The target is the ParE toxin of the type II toxin-antitoxin system parDE from Flavobacterium nitrogenifigens.

Target sequence: MNYKIIVSPIALTNIEEALEYYILKVSKKVALDFLNDYKKVYKALQINPFYQFHDTNYRYLPFKKFPYVAFFIVDELSKTVFLNAIFHTSQNPEKYPVR

Starting antibody Fv, with VH and VL each numbered sequentially: VH: EVQLVQSGAEVKKPGESLRISCKGSGYTFTKYNIEWVRQMPGKGLEWMGDIRTRDSDTNYSPSFQGHVTISADKSISTAYLQWSSLKASDTAMYYCARSRGRLFAYFDYWGQGTLVTVSS VL: DIVMTQTPLSLPVTPGEPASISCKSSQSLSYGPDDPGGLTWYLQKPGQSPQLLIYWGEFLASGVPDRFSGSGSGTDFTLKISRVEAEDVGVYYCQNGGTELQTFGQGTKLEIK

Folding the sequences together gives this model.
């Protein structure tokens, strides 16, 4: 019934680097809040992944609390979401949605 | 492919020194910690400690602090576990594993294990 | 140190039936009501190294079948297998990720009865 999520090695690395950043620069609590924000994105994609396209084949979904965006592809035939990357909104703006 | 390859089985006597190794390949060694885990015969898993490979910072379980030394040589992508004086109670299987960090840690790849037997 | 307590320690199961393993921590691993706190589950099959099953409380590791699921928060965590298969035999360990001192549960041996 729900979509299967396949997390790419790149996306997992992006998440782990964000966690490391918040642990080192802010606090364990803020790092855990980030992880929970990611979990909400993950669950949203499982339920209904048909979010708007970025200007390629990739769809995107911004995190609710943190300045990160998930980029992913949906395969309707296999009922699978390929979560390709998680980027900070202020890093390399050419890879993020216009706005 | 990520691999952790450990050195071969060891048979030792009490009082002898020993160093066993764990060589990582298929990934950037300095981006991950190496964890050491003991499993005594017929028993569960016990975390011994880890090393942050980029700067050799070590973290030990209180149960193992002062009893073993964890080190790494990042130029050859290898971590080590070392005893200066083995005891019969050190007879166990020793695993190395990889983790990204110390908080929210999970060990995604494991070595094959090194069996250490210490008997007189 | 956070003590991780698993129940049951031995779990005989008929193939095709569900199985459930409990892991309790001596301190909360959560900062919120739906936060698993980085709890991890491993399977050690007979004669093999441990293998990652579930990380961060509920995420399946690559290649792990979706009949495995993890849930829980605070001090109480559960691993579920919806339909046990013969290849699921082994010892299951939980691991806390709430501090920089890693600790494992004592293990749950799953067997086919």

All structures and outcomes here are computational predictions, and none has been tested in the laboratory.

## Variant 1: VH position 104

With VH Phe104→Tyr, computed binding goes down. In the starting design, this CDR-H3 phenylalanine rests against target Ile23, Ala31 and Leu32. Tyrosine adds only a hydroxyl, but the variant cannot be placed on the target with confidence. A likely reason is that burying a polar group among nonpolar side chains costs it its hydrogen bonds to water. Phe104 stays.

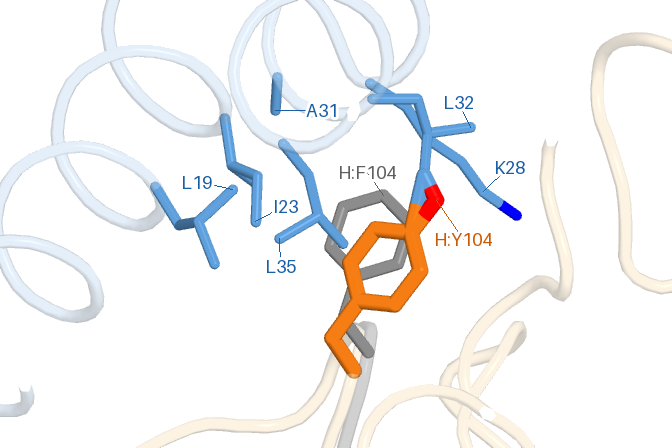
VH Phe104→Tyr near target Ile23, Ala31 and Leu32, with the old side chain in gray, the new one in orange and target residues in blue. Throughout, dashed lines are the polar contacts of just the one model drawn; some don't hold up in repeat predictions, and the text doesn't count them.

## Variant 2: VH positions 54 and 103, VL position 55

Combining VH Arg54→Gln, VH Leu103→Gly and VL Tyr55→Trp sends computed binding sharply down. Originally, Arg54 in CDR-H2 grazes target Glu20, Leu103 in CDR-H3 lies against target Ile23 and Lys28, and the framework residue Tyr55 meets target Leu12. The variant has no reliable pose. Losing a charge, removing a nonpolar side chain and enlarging a ring could each do harm, but their effects cannot be separated. None is kept.

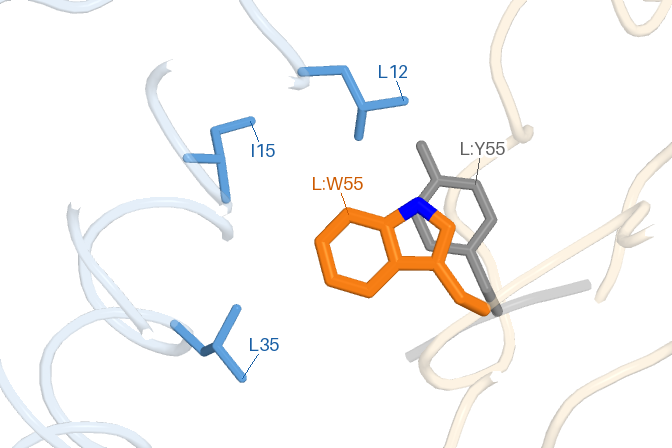
VL Tyr55→Trp with target Leu12, Ile15 and Leu35.

## Variant 3: VL position 56

VL Trp56→Asn brings computed binding down steeply. This CDR-L2 tryptophan spreads across target Leu12, Ile15, Glu16, Leu19 and Leu35, a mostly hydrophobic patch on helical surface. With asparagine, the position of the binder becomes uncertain. A small polar amide is probably a poor replacement for the broad indole ring, so Trp56 is retained.

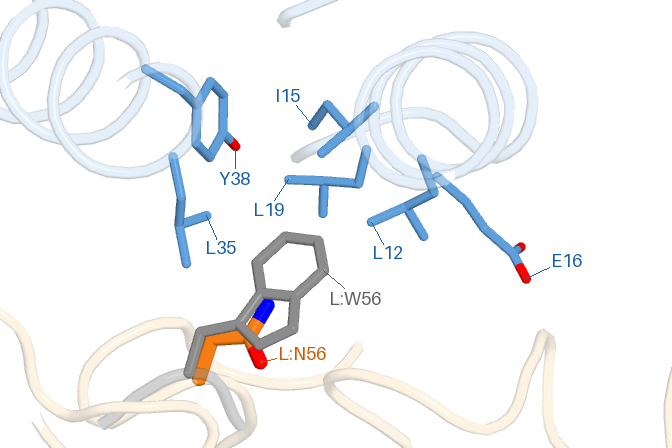
VL Trp56→Asn with target Leu12, Ile15, Glu16, Leu19 and Leu35.

## Variant 4: VL position 31

After VL Tyr31→Trp, computed binding is about the same. The CDR-L1 tyrosine contacts target Lys28 and Leu32, whereas tryptophan contacts Leu32 and Leu35. Nearby, VL Asp35 loses its contact with target Leu32. The larger ring seems to trade contacts for no net benefit, and the starting design remains the best design so far.

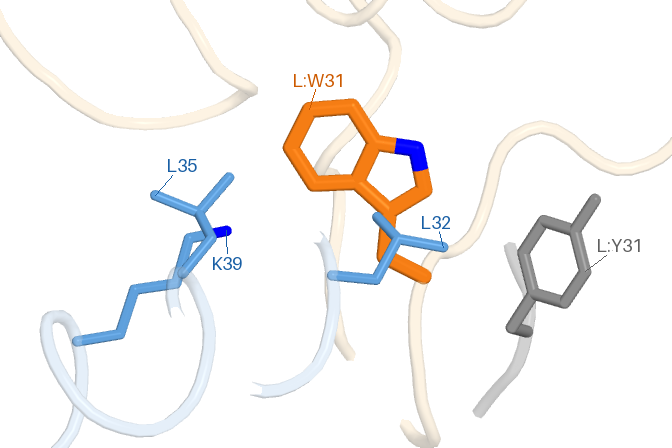
VL Tyr31→Trp with target Leu32, Leu35 and Lys39, the old binder superimposed on the new pose.

## Variant 5: VL position 36

With VL Pro36→Met, computed binding goes up. Proline in CDR-L1 sits against target Lys39, while methionine only brushes it, so direct contacts do not explain the gain. Proline restricts the backbone, and replacing it may let the loop settle more comfortably. Met36 is carried forward in the new best design so far.

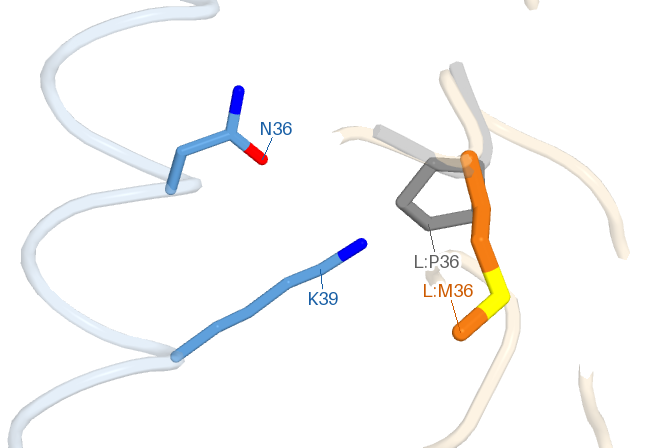
VL Pro36→Met with target Asn36 and Lys39.

## Variant 6: VH position 104

VH Phe104→Ile leaves computed binding essentially unchanged. Where phenylalanine reaches target Ile23, Ala31 and Leu32, isoleucine keeps only Leu32. Elsewhere, VL Asp34 gains a backbone hydrogen bond with target Asn36, which may offset the loss. Taken with the tyrosine result, this suggests that nonpolar character matters more here than an aromatic ring. The substitution is not adopted.

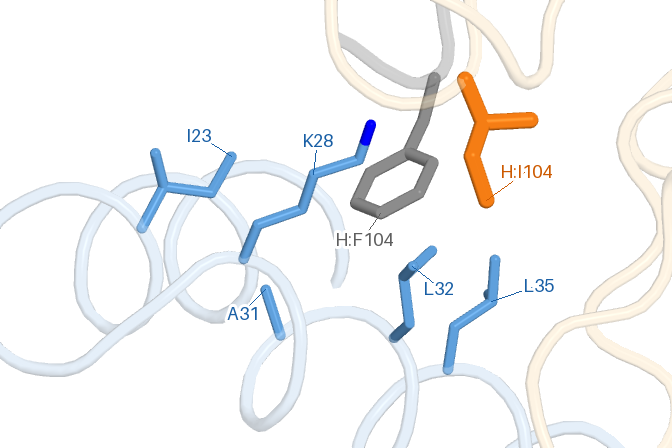
VH Phe104→Ile with target Ile23, Ala31 and Leu32.

## Variant 7: VL position 56

For VL Trp56→Val, computed binding goes far down. Tryptophan's contacts with the target patch around Ile15, Leu19 and Leu35 give way to a complex with no dependable arrangement. Valine is hydrophobic, yet it fares much as asparagine does. The patch appears to need reach and surface area as well as nonpolar chemistry, and Trp56 stays.

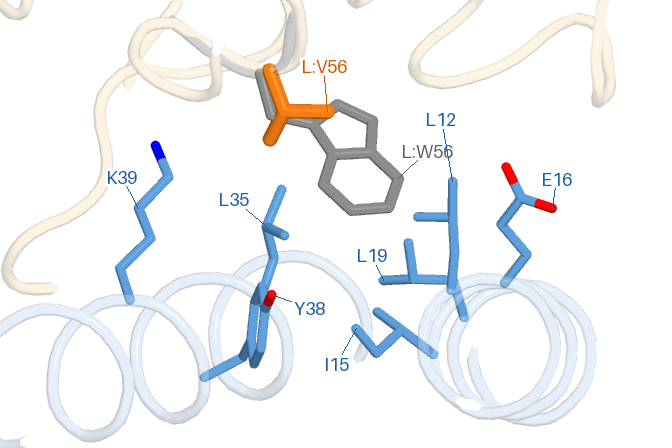
VL Trp56→Val with target Leu12, Ile15, Leu19 and Leu35, the variant superimposed on the earlier design's pose.

## Variant 8: VL position 34

VL Asp34→Ala takes computed binding down. The CDR-L1 aspartate lies just within reach of target Asn36 and Lys40, and alanine makes no consistent contact. VL Tyr31 also loses a contact with target Lys29. The carboxylate may offer a loose attraction to Lys40 or help shape its own loop. Asp34 is kept.

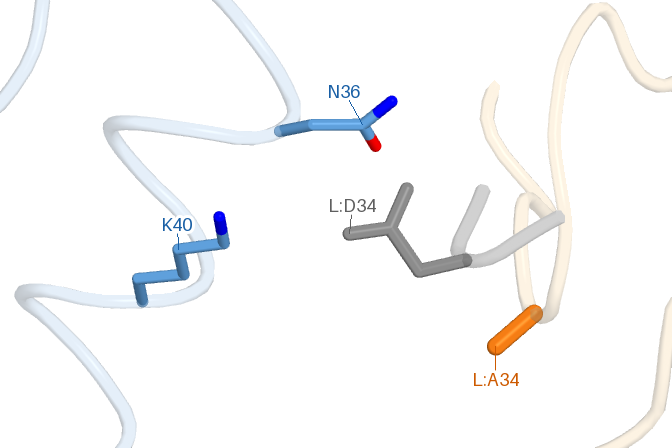
VL Asp34→Ala with target Asn36 and Lys40.

## Variant 9: VL position 59

With VL Phe59→Val, computed binding goes down by a wide margin. This CDR-L2 phenylalanine nestles against target Tyr38, Lys39 and Tyr42, where aromatic rings and the hydrocarbon stem of a lysine suit a flat, nonpolar partner. The valine variant yields no trustworthy pose, plausibly because its short, branched side chain cannot span that surface. Phe59 remains.

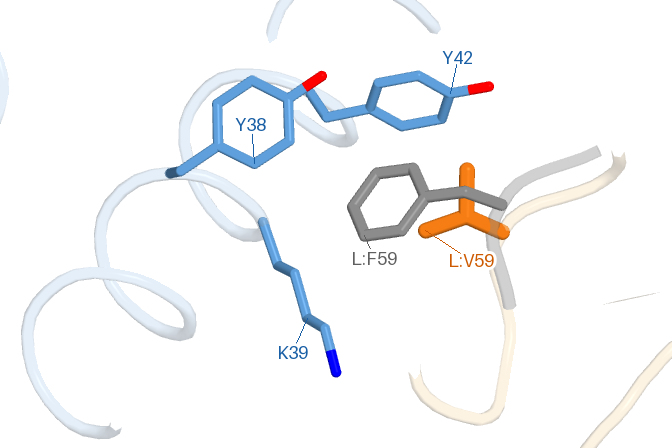
VL Phe59→Val with target Tyr38, Lys39 and Tyr42.

## Variant 10: VL position 34

Computed binding goes down with VL Asp34→Tyr. Tyrosine presses against target Asn36, in place of aspartate's glancing contacts with Asn36 and Lys40, so closer packing does not help here. Both a smaller and a larger neutral residue do worse, which points to aspartate's charge or its influence on the loop. The best design so far keeps Asp34.

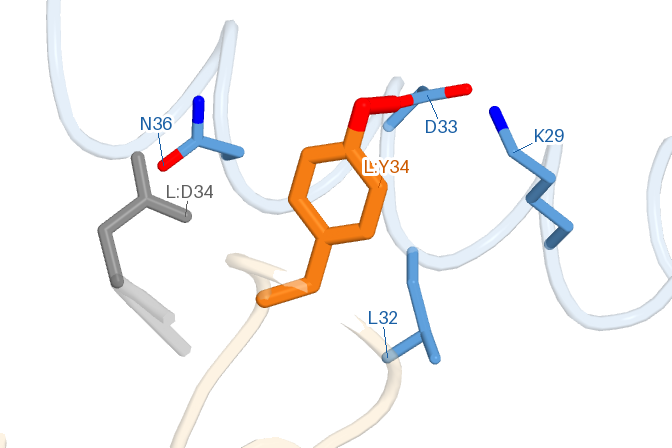
VL Asp34→Tyr with target Lys29, Leu32, Asp33 and Asn36, the old binder superimposed on the new pose.

## Variant 11: VH position 100

VH Arg100→Val drives computed binding far down. This CDR-H3 arginine lies along target Glu16 and forms a salt bridge with target Glu20. With valine, no convincing complex emerges. A long, positively charged side chain complements this acidic stretch of helix, and valine has neither the length nor the charge. Arg100 stays.

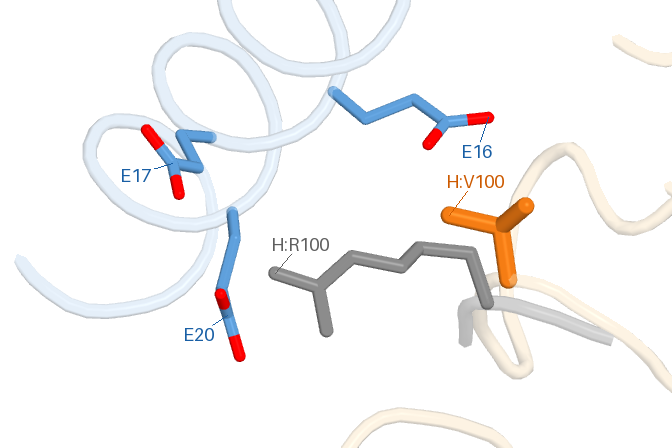
VH Arg100→Val with target Glu16, Glu17 and Glu20, the variant superimposed on the earlier design's pose.

## Variant 12: VH position 100

With VH Arg100→Ala, computed binding goes steeply down. Alanine still contacts target Glu16, but the salt bridge to Glu20 is gone, and VL Gly98 loses its backbone hydrogen bond with target Lys28. Because packing on Glu16 persists, the missing charge pair is a likely cause, perhaps compounded by a shift across the interface. The substitution is discarded.

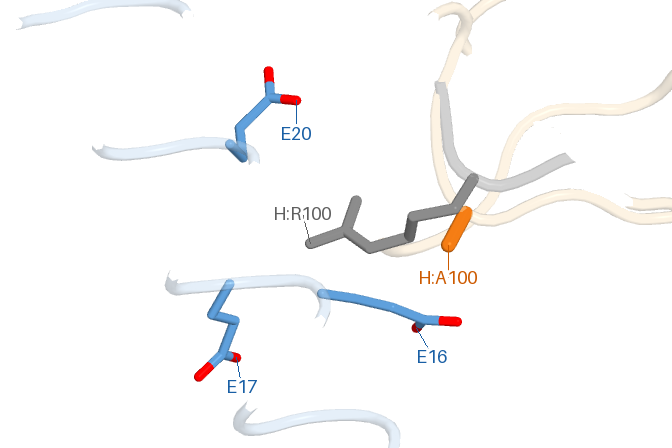
VH Arg100→Ala with target Glu16, Glu17 and Glu20.

## Variant 13: VH position 101

For VH Gly101→Val, computed binding goes up. Glycine at this CDR-H3 position has no lasting contact with the target, while valine fits against target Glu20 and Ile23. It appears to fill unused space with nonpolar surface, and it may also stiffen the loop beside VH Arg100. VH Val101 joins VL Met36 in the best design so far.

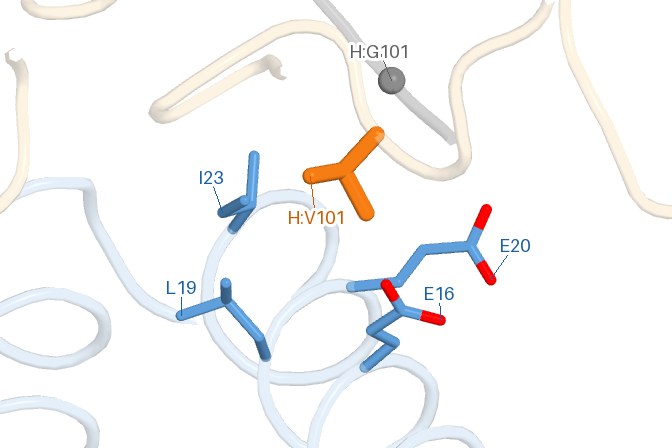
VH Gly101→Val with target Glu16, Leu19, Glu20 and Ile23.

## Variant 14: VH position 100

VH Arg100→Gly moves computed binding down. Glycine only skims target Glu16 and cannot replace the salt bridge to Glu20, and neighboring VH Val101 loses contact with target Ile23. The drop is milder than with valine or alanine, but the parent now carries Val101, so the comparison is indirect. All three results are consistent with a need for arginine's charge and reach, and it is retained.

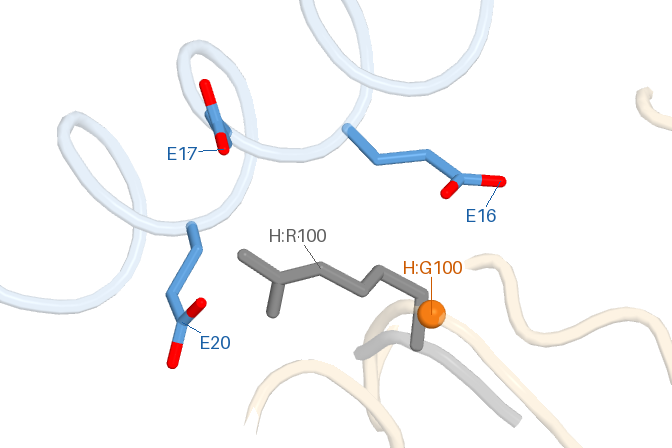
VH Arg100→Gly with target Glu16, Glu17 and Glu20.

## Variant 15: VH position 100, VL positions 55 and 56

Together, VH Arg100→Asp, VL Tyr55→Met and VL Trp56→Glu send computed binding far down. In the best design so far, Arg100 pairs with target Glu20 and Tyr55 contacts target Leu12. Trp56 covers its hydrophobic patch and also makes a backbone hydrogen bond with target Lys39. The variant finds no well-defined pose. Aspartate would face like charges and glutamate a largely nonpolar surface, but no single substitution can be assigned the loss. None is carried forward.

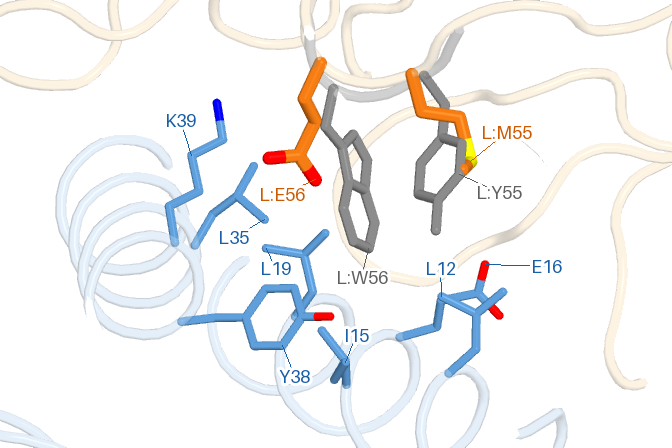
VL Trp56→Glu and VL Tyr55→Met with target Leu12, Ile15, Leu19 and Leu35, the variant superimposed on the earlier design's pose.

## Variant 16: VL position 56

With VL Trp56→Leu, computed binding goes down. Leucine preserves the contacts with target Leu19 and Leu35 and the backbone hydrogen bond with Lys39, but gives up Leu12, Ile15 and Glu16. Meanwhile, VH Tyr106 packs against target Glu16, and VH Asp108 comes close to that same glutamate, bringing like charges together. Partial coverage of the patch may explain why leucine costs less than asparagine or valine did in earlier designs. Trp56 stays.

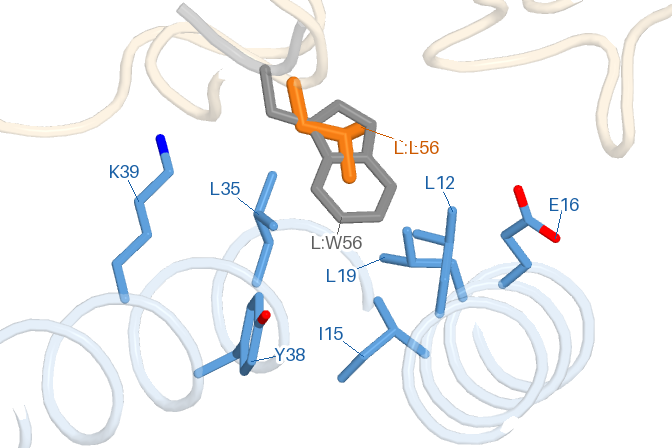
VL Trp56→Leu with target Leu12, Ile15, Glu16, Leu19, Leu35 and Lys39.

## Variant 17: VH position 108, VL positions 31 and 37

Combining VH Asp108→Gln, VL Tyr31→Pro and VL Gly37→Leu makes computed binding go up. In CDR-H3, Asp108 has no stable target contact, whereas glutamine lightly touches target Leu12. In CDR-L1, Pro31 keeps tyrosine's contact with target Leu32. Gly37 only grazes target Leu32, Leu35 and Lys39, while leucine packs against Leu32 and Leu35.

Some contacts disappear: VH Phe104 with target Ala31, VL Asp35 with target Leu32, and VL Trp56 with target Leu12. Added hydrophobic packing and the removal of a negative charge near an acidic surface are both plausible benefits, but neither is tested alone. All three substitutions are kept.

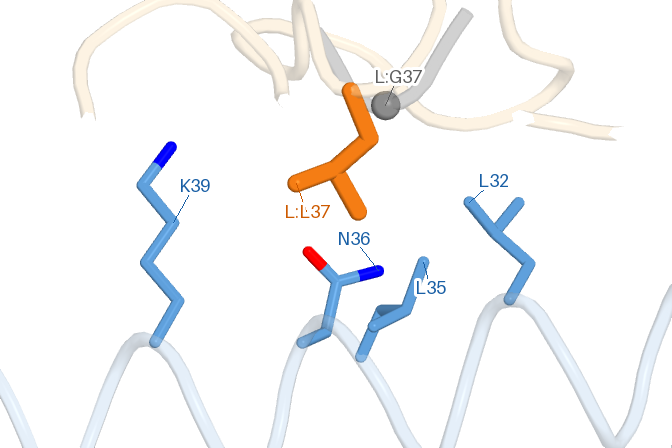
VL Gly37→Leu with target Leu32, Leu35, Asn36 and Lys39.

## What the target asks of a binder

Variant 17 is the best design overall, carrying VH Gly101→Val and Asp108→Gln together with VL Tyr31→Pro, Pro36→Met and Gly37→Leu. Its computed binding is far above that of the starting design, and its interface is predicted with confidence.

Final sequence: VH: EVQLVQSGAEVKKPGESLRISCKGSGYTFTKYNIEWVRQMPGKGLEWMGDIRTRDSDTNYSPSFQGHVTISADKSISTAYLQWSSLKASDTAMYYCARSRVRLFAYFQYWGQGTLVTVSS VL: DIVMTQTPLSLPVTPGEPASISCKSSQSLSPGPDDMLGLTWYLQKPGQSPQLLIYWGEFLASGVPDRFSGSGSGTDFTLKISRVEAEDVGVYYCQNGGTELQTFGQGTKLEIK

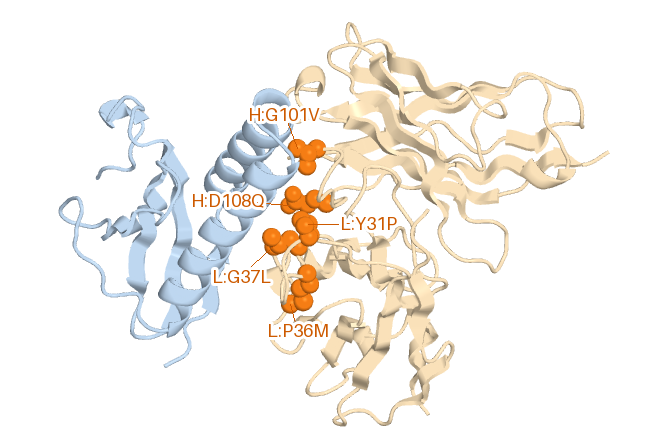
The whole final complex, with the target in pale blue, the binder in pale orange and side chains that differ from the start as orange spheres.

The predictions favor large aromatic side chains in CDR-L2. In the final design, VL Trp56 covers target Ile15, Leu19, Leu35 and Tyr38, and VL Phe59 lies against target Tyr38, Lys39 and Tyr42. Nonpolar residues cover the adjoining surface: VH Phe104 meets target Leu19, Leu32 and Leu35, VL Leu37 meets Leu32 and Leu35, and VH Val101 meets Glu20 and Ile23.

Around this core, the predictions favor complementary charge, above all the VH Arg100 salt bridge with target Glu20. The final model also pairs VH Arg54 with Glu20 and VL Glu58 with target Lys39 and Lys43. Hydrogen bonds link VH Tyr106, VL Asp35 and VL Gly98 to target Glu16, Asn36 and Lys28, respectively, though none of these supporting residues is varied alone. In CDR-L1, aspartate is preferred at VL 34 and methionine over proline at VL 36, although both touch the target only lightly.

The changes to avoid, as far as these predictions go, are shrinking VL Trp56 or Phe59, giving up the long cationic side chain at VH 100, adding a hydroxyl to VH Phe104, and replacing VL Asp34 with a neutral residue.